The target is a fasciclin domain-containing protein, possibly just one domain of it: MLENNSKIPSRKFIDLIRESGLEKEIRRGIPVTIFLPNSEALSMVPEEEFNTVSREPERLKSLLKYHIIRGEISVRDMTNLLKDRESAKIITVEGTPIIMRQCGKNCIKVNDAKIIGSDMKVLDFNIHVIDRVLVPEKL

The starting design is a 75-residue minibinder: RRLRYRLNGRAYASPEALRADGIRIYPYWRRGAWWARLEDEDGDDAATVRITPAEARRLYRLQYAGAPVDFLLPQ

Structure prediction before any mutation:
């Protein structure tokens, strides 16, 4: 069956998070917000680049950590932050920031990725589905 | 200032005092407020306390030294 619902996170990406051991590093009882690519977003990553990163456990873990921020950060929180400013930064679990921007009315981007599904709550996770994989900005 | 950092029946005057006793402290935002979670070294005992935005900013700097944290969340 084809996955044609853009608001569903990629099962493959979720499995990578589980296999990486990150669940043990995320403290229980501390809410986190996770930006999960859907399957279409994951398919946009060139296969060679993804396979290269996947073979290096520390690089893969850093990439996955870049999708996680501490706290329960809703789309409403993001909208409020962006009311009077062009952009806002939040430090990820990876240690470098993601940049939030408005992309029109009722549109929020995190780096180059649009939030296309929002505020799915699972255990201590608040999940936003995004349409691109997040890549750290090295500047 | 009145401190609300308590774990295992002990009260602590500062985040530095918590760290000296092996207690980890994690600030986070949830449902319109800032919180701090305190955990002993083994993770067996934990407490959560509401903190001010100023406390949250201070804790973020201590926790993530080396990079400025841009606190753009509501105060």
């Amino acid at each position: 069956m084809l996955e044609n619902n853009s608001k569903i996170p990629s099962r493959k990406f979720i499995d990578l998070i589980r296999e990486s051991g990150l669940e043990k590093e995320i403290r229980r009882g501390i809410p986190v917000t996770i930006f999960l690519p859907n399957s279409e977003a994951l398919s946009m990553v060139p296969e060679e680049e993804f396979n290269t990163v996947s073979r290096e456990p520390e690089r893969l873990k850093s990439l996955l950590k870049y999708h996680i921020i501490r706290g329960e950060i809703s789309v409403r929180d993001m909208t409020n932050l962006l009311k009077d400013r062009e952009s806002a930064k939040i430090i990820t679990v990876e240690g470098t920031p993601i940049i939030m921007r408005q992309c029109g009315k009722n549109c929020i981007k995190v780096n180059d990725a649009k939030i296309i599904g929002s505020d799915m709550k699972v255990l201590d996770f608040n999940i936003h589905v995004i349409d691109r994989v997040l890549v750290p900005e090295k500047l | 200032r009145r401190l609300r950092y308590r774990l295992n029946g002990r009260a602590y005057a500062s985040p530095e005092a918590l760290r000296a006793d092996g207690i980890r402290i994690y600030p986070y935002w949830r449902r319109g407020a800032w919180w701090a979670r305190l955990e002993d070294e083994d993770g067996d005992d934990a407490a959560t306390v509401r903190i001010t935005p100023a406390e949250a900013r201070r804790l973020y700097r201590l926790q993530y030294a080396g990079a400025p944290v841009d606190f753009l969340l509501p105060q």

At the start, binder strands 3 and 4 lie against the target loop from Arg27 to Pro31, and binder Trp29 pairs its backbone with target Glu72. Binder helix 2 reaches target Arg70, while the binder's C-terminal loop covers target Ile73, Leu81, Arg85, Ala88 and Ile91. All structures and outcomes here are model predictions, so experiments might show something different.

## Trial 1: positions 26 and 72

The variant with phenylalanine in place of Tyr26 and tyrosine in place of Leu72 is predicted to engage the target about as strongly as the starting design, which remains the current lead. Phe26 still rests against target Arg27 and Ile30 but loses the hydrogen bond to Arg27. Tyr72 gives up leucine's contacts with target Leu81, Arg85 and Ala88, suggesting that they contribute little.

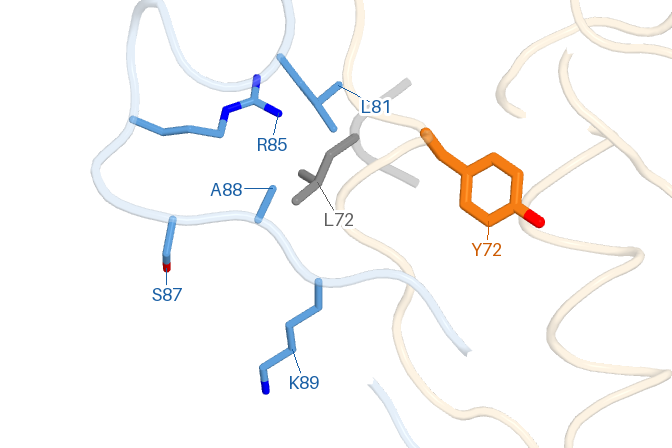
Tyrosine (orange) in place of Leu72 (gray), with target Leu81, Arg85, Ala88 and Lys89 in blue. Only one of the repeated predictions is pictured each time, with dashes for its possible hydrogen bonds; only those that persist from model to model count as bonds in the text.

## Trial 2: positions 30 and 73

The binder bearing asparagine in place of Arg30 and phenylalanine in place of Leu73 is expected to stick worse than the current lead. Arg30 lies against target Pro31 and forms a salt bridge with Glu72, while binder Leu73 touches target Ile73 and Leu81. The variant cannot be placed reliably, so either change could be responsible.

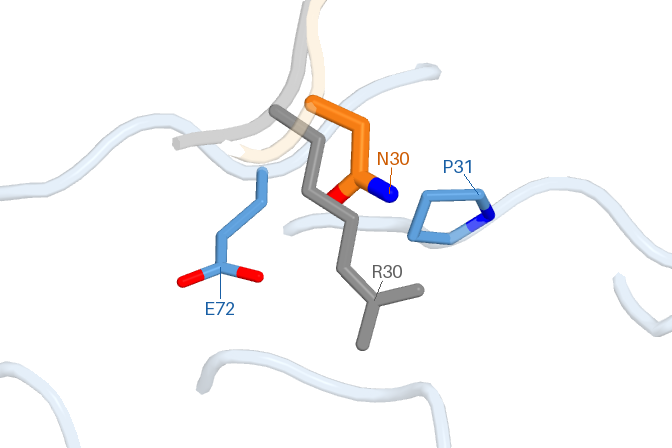
Asparagine in place of Arg30, with target Pro31 and Glu72.

## Trial 3: positions 26 and 30

With arginine in place of Tyr26 and glutamate in place of Arg30, the complex is predicted to form less readily. Its geometry is uncertain, but repulsion is plausible: these strand 3 substitutions would put a positive charge near target Arg27 and a negative one near target Glu72.

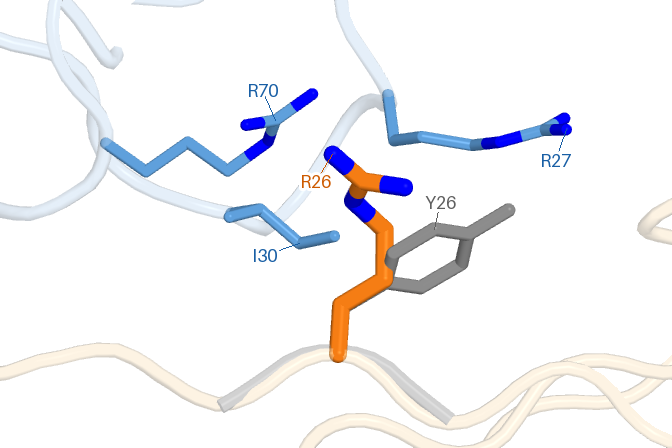
Arginine in place of Tyr26, overlaid on the earlier pose, with target Arg27, Ile30 and Arg70.

## Trial 4: positions 28 and 72

Next come glutamate in place of Tyr28 and phenylalanine in place of Leu72. Computed binding is far weaker than the current lead's, and no dependable pose emerges. Tyr28 normally covers target Ile30 and Pro31, a nonpolar patch that probably suits a carboxylate poorly, though Phe72 may share the blame.

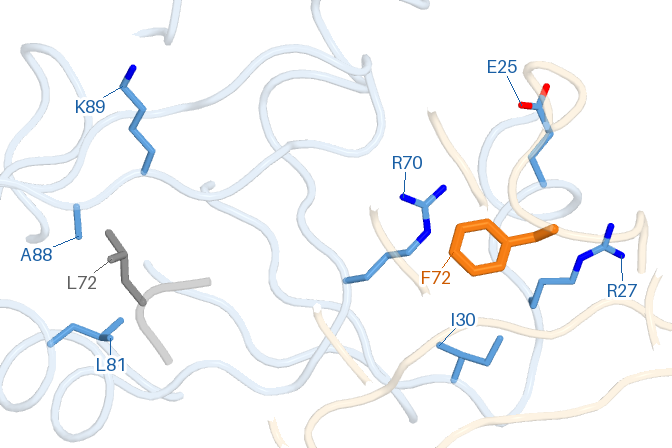
Phenylalanine in place of Leu72, overlaid on the earlier pose, with target residues including Leu81, Ala88 and Lys89.

## Trial 5: positions 26 and 72

The variant with leucine in place of Tyr26 and tyrosine in place of Leu72 is modelled as engaging about as strongly as the current lead. Leu26 touches only target Ile30, Tyr72 finds no lasting partner, and binder Glu39 loses its salt bridge to target Arg27. The contacts do not explain why these losses cost so little.

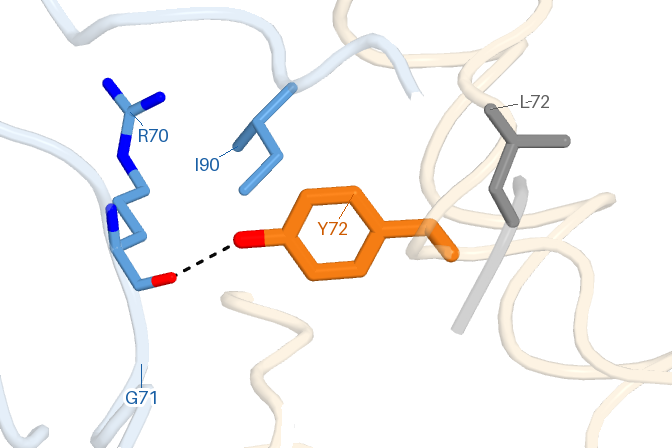
Tyrosine in place of Leu72, with the old binder overlaid on the new pose beside target Arg70, Gly71 and Ile90.

## Trial 6: positions 26 and 72

The binder bearing glutamine in place of Tyr26 and threonine in place of Leu72 is predicted to stick far better, and becomes the current lead. Gln26 keeps contact with target Ile30 and hydrogen-bonds to Arg70 instead of Arg27. Thr72 leaves target Leu81, stays against Arg85 and Ala88, and now bonds to the backbone of target Lys89 through both its own backbone and its side chain.

Nearby, binder Asp70 gains a salt bridge to target Lys89 and binder Phe71 settles on target Ile91. Binder Trp29 also sits more snugly against target Asp77. Threonine favors an extended backbone and offers a hydroxyl close to it, so it may align the loop with the target strand, although its effect is not separated from glutamine's.

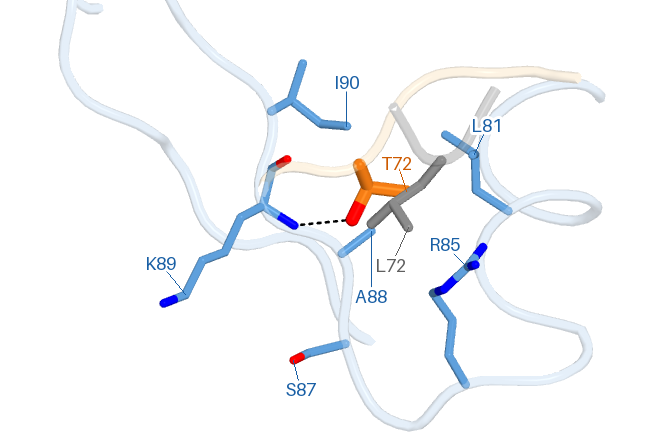
Threonine in place of Leu72, with target Leu81, Arg85, Ala88, Lys89 and Ile90.

## Trial 7: positions 26 and 60

With glutamate in place of Gln26 and tryptophan in place of Tyr60, the modelled complex forms less readily. Glu26 trades the hydrogen bond to target Arg70 for a salt bridge to Arg27, and Trp60 on binder helix 2 makes fuller contact with that Arg70. Binder Asp70, however, loses its bridge to target Lys89. The losses apparently outweigh the gains.

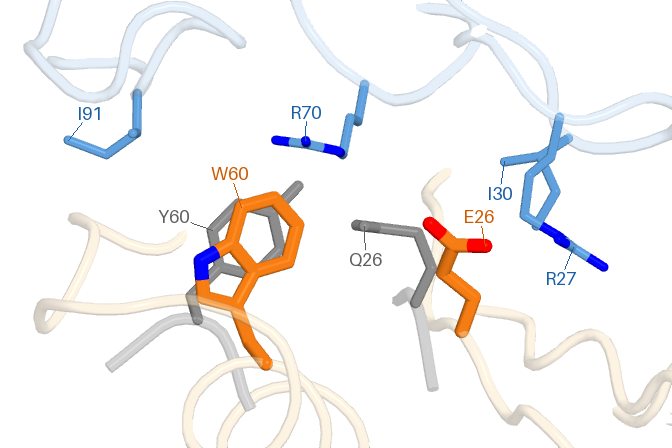
Glutamate in place of Gln26 and tryptophan in place of Tyr60, with target Arg27, Ile30, Arg70 and Ile91.

## Trial 8: positions 64 and 72

This trial puts aspartate in place of Tyr64 and leucine in place of Thr72. Predicted binding is far weaker than the current lead's, with no trustworthy pose. Aspartate is probably too short to reproduce tyrosine's hydrogen bond to target Arg70 and its contacts with Ile91 and Gly95. Leucine lacks the hydroxyl that bonds to target Lys89.

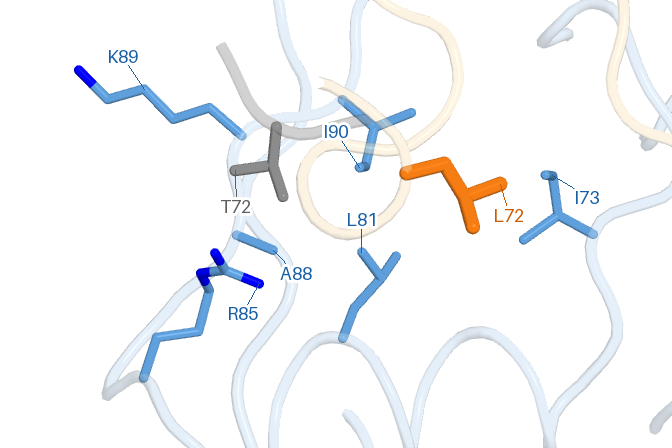
Leucine in place of Thr72, overlaid on the earlier pose, with target Leu81, Arg85, Ala88 and Lys89.

## Trial 9: positions 26 and 28

The variant with methionine in place of both Gln26 and Tyr28 is expected to engage far less strongly than the current lead. Its placement is unresolved. Methionine offers neither the amide that bonds to target Arg70 nor the flat ring that covers target Ile30 and Pro31, and either loss might matter.

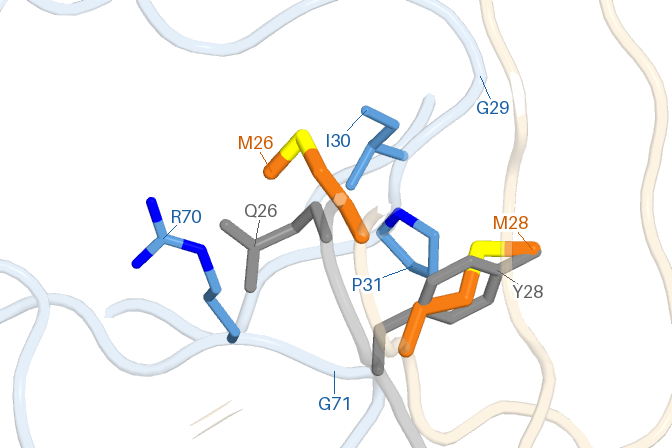
Methionine in place of Gln26 and Tyr28, with target Ile30, Pro31 and Arg70.

## Trial 10: positions 37 and 72

The binder bearing tryptophan in place of both Arg37 and Thr72 is computed to stick far worse than the current lead. Trp37 lies along target Arg28, Gly29 and Ile30 but drops the hydrogen bond to the Arg28 backbone. Trp72 keeps only target Arg85, perhaps being too bulky to let the loop pair with target Lys89. Binder Tyr64 also loses its bond to target Arg70.

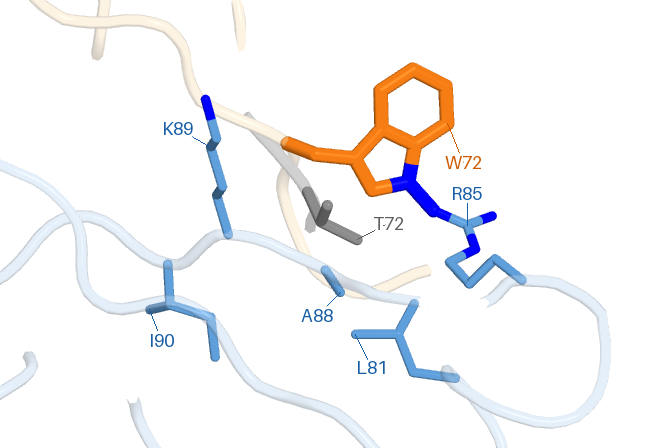
Tryptophan in place of Thr72, with target Leu81, Arg85, Ala88 and Lys89.

## Trial 11: positions 37 and 39

With glutamine in place of Arg37 and arginine in place of Glu39, the complex is predicted to form about as readily, so the current lead stays. Gln37 preserves the hydrogen bond to the backbone of target Arg28, and Arg39 bonds there too, where glutamate only grazed it. Binder Tyr64 loses its bond to target Arg70, which suggests that bond is dispensable.

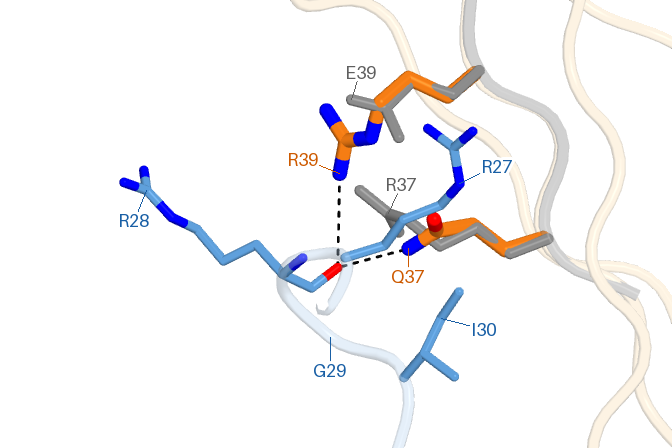
Glutamine in place of Arg37 and arginine in place of Glu39, with target Arg27 through Ile30.

## Trial 12: positions 29 and 30

Here the substitutions are arginine in place of Trp29 and lysine in place of Arg30. Modelled binding is far weaker than the current lead's, and the pose is uncertain. Besides pairing with target Glu72, Trp29 rests on target Ile73 and hydrogen-bonds to Asp77. Arginine probably cannot match that broad ring, though the shorter lysine may also fit target Pro31 and Glu72 less well.

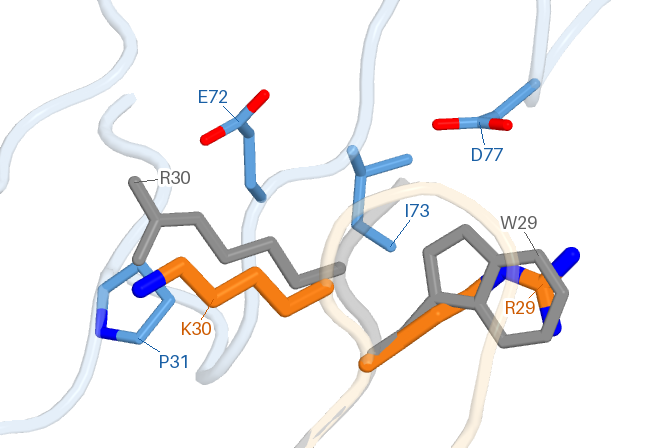
Arginine in place of Trp29 and lysine in place of Arg30, overlaid on the earlier pose, with target Pro31, Glu72, Ile73 and Asp77.

## Trial 13: positions 24 and 73

The variant with leucine in place of Arg24 and tyrosine in place of Leu73 is predicted to engage less strongly than the current lead. Arg24 has no stable partner, and Leu24 only brushes target Arg28. Tyr73, like leucine, hardly reaches target Leu81. Binder Tyr64 loses its bond to target Arg70, but trial 11 tolerates that, so the contacts leave this result unexplained.

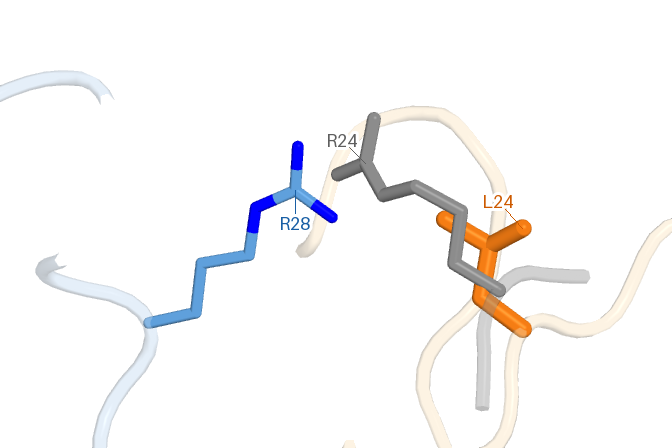
Leucine in place of Arg24, with target Arg28.

## Trial 14: positions 24 and 63

The binder bearing glutamate in place of both Arg24 and Gln63 is expected to stick better, and becomes the current lead. Both positions go from little or no contact to salt bridges: Glu24 on strand 3 with target Arg27, and Glu63 on helix 2 with target Arg70. Binder Tyr28 also takes over from Gln26 in lying against that Arg70. Charge complementarity is the likely gain, though neither glutamate is tested alone.

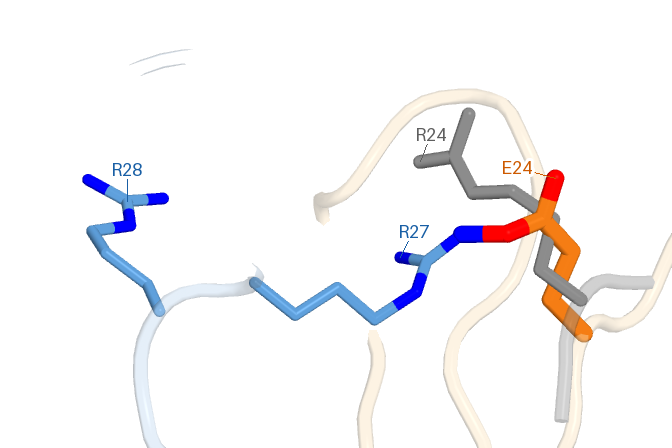
Glutamate in place of Arg24, with target Arg27 and Arg28.

## Trial 15: positions 30 and 74

With histidine in place of Arg30 and valine in place of Pro74, the computed complex forms far less readily and has no well-defined arrangement. Histidine may fit poorly where arginine meets target Glu72. Pro74 only skims target Ile73 and Leu81, but its rigidity could help shape the binder loop.

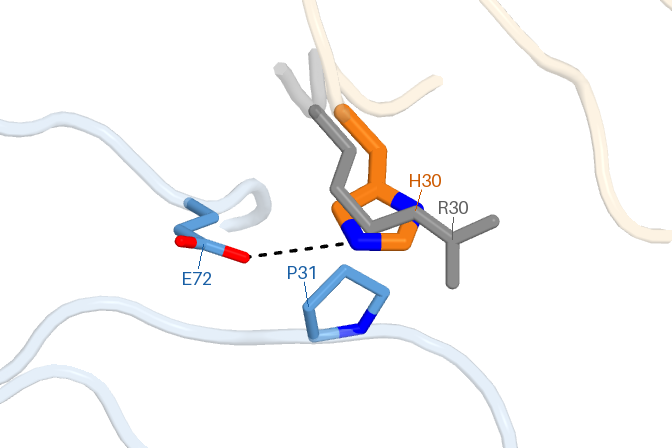
Histidine in place of Arg30, with target Pro31 and Glu72.

## Trial 16: positions 26 and 30

This trial has leucine in place of Gln26 and isoleucine in place of Arg30. Predicted binding roughly matches the current lead's, and neither is kept. Leu26 exchanges the hydrogen bond to target Arg70 for nonpolar contact with it, Ile30 of the binder touches target Pro31 as well as Glu72, and binder Tyr60 gains target Ile91. Packing can apparently stand in for polar groups here.

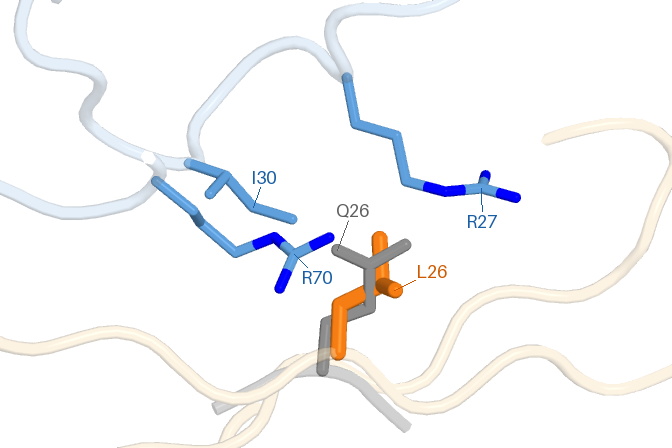
Leucine in place of Gln26, with target Arg27, Ile30 and Arg70.

## Trial 17: positions 67 and 70

The variant with lysine in place of Ala67 and glutamate in place of Asp70 is modelled as engaging more strongly, and becomes the current lead. Lys67 gives up alanine's contact with target Ile91, while Glu70 keeps the salt bridge to target Lys89. The backbone of binder Pro27 gains a hydrogen bond to target Arg70, and binder Tyr64 leaves target Gly95. The longer acid may bridge more comfortably, but the contacts give no clear cause.

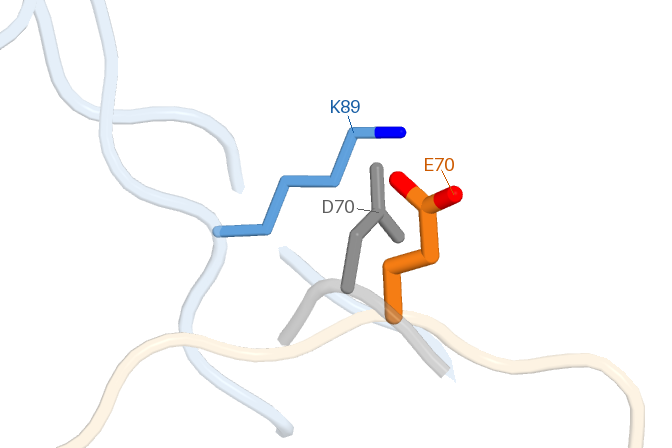
Glutamate in place of Asp70, with target Lys89.

## Trial 18: positions 24 and 71

The binder bearing arginine in place of Glu24 and valine in place of Phe71 is predicted to stick worse than the current lead. Arg24 forfeits the salt bridge to target Arg27. Val71 still touches target Ile91, but its neighbor Glu70 loses the bridge to target Lys89. The lost charge pairs plausibly account for the decline.

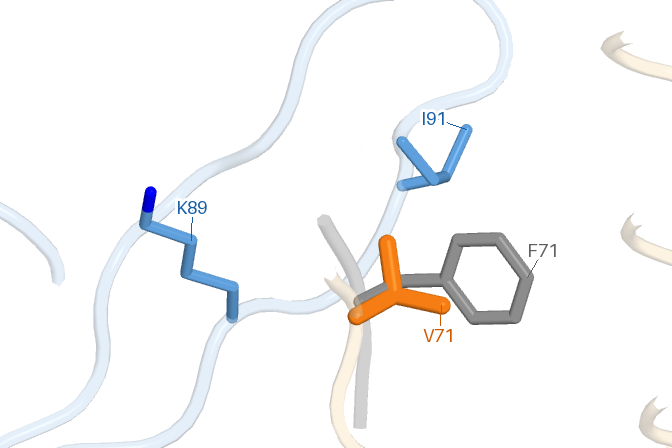
Valine in place of Phe71, with target Lys89 and Ile91.

## Trial 19: positions 30 and 60

With tyrosine in place of Arg30 and glutamate in place of Tyr60, the complex is expected to form far less readily, and no reliable pose is found. Tyr60 only grazes target Arg70, whereas Arg30 lies on target Pro31 and bridges to Glu72. A ring may fit badly at position 30, though Glu60 could also contribute.

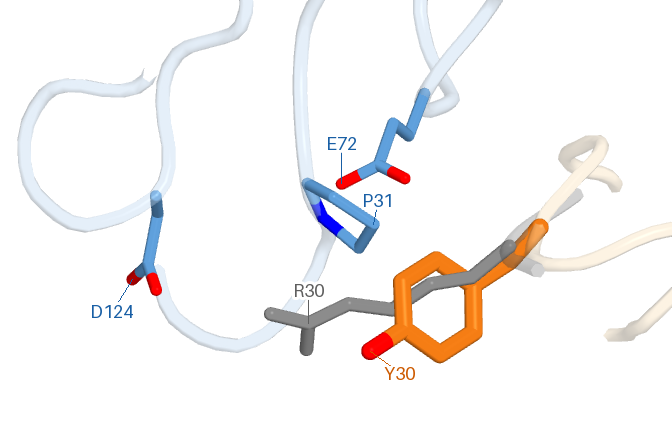
Tyrosine in place of Arg30, with target Pro31, Glu72 and Asp124.

## What the predictions favor

The best design overall comes from trial 17: RRLRYRLNGRAYASPEALRADGIEIQPYWRRGAWWARLEDEDGDDAATVRITPAEARRLYRLEYAGKPVEFTLPQ

It carries Glu24, Gln26, Glu63, Lys67, Glu70 and Thr72, has a confidently modelled interface, and is predicted to bind far better than the start.

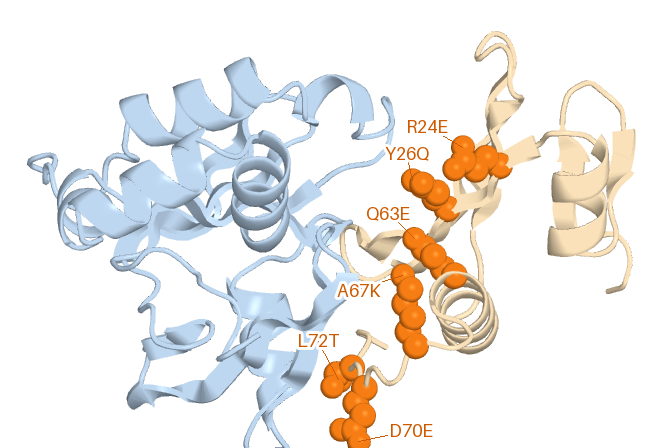
The whole final complex, with the target pale blue, the binder pale orange and side chains that differ from the start as orange spheres.

The predictions favor a binder that pairs its backbone with the target's strands, through Trp29 at target Glu72 and Thr72 at target Lys89. Around these anchors they favor nonpolar cover: Tyr28 over target Ile30 and Pro31, the Trp29 ring on target Ile73, and Tyr64, Val69 and Phe71 around target Ile91. They also favor glutamates at binder positions 24, 63 and 70, facing target Arg27, Arg70 and Lys89 respectively.

There is some latitude. Gln26 and Arg30 can together give way to leucine and isoleucine, and position 37 reaches the target Arg28 backbone with either arginine or glutamine.

Because substitutions come in pairs, the warnings about single positions are inferences. The predictions argue against removing the rings at 28, 29 and 64, putting a large side chain in place of Thr72, placing like charges opposite target Arg27 or Glu72, and using histidine or tyrosine at 30.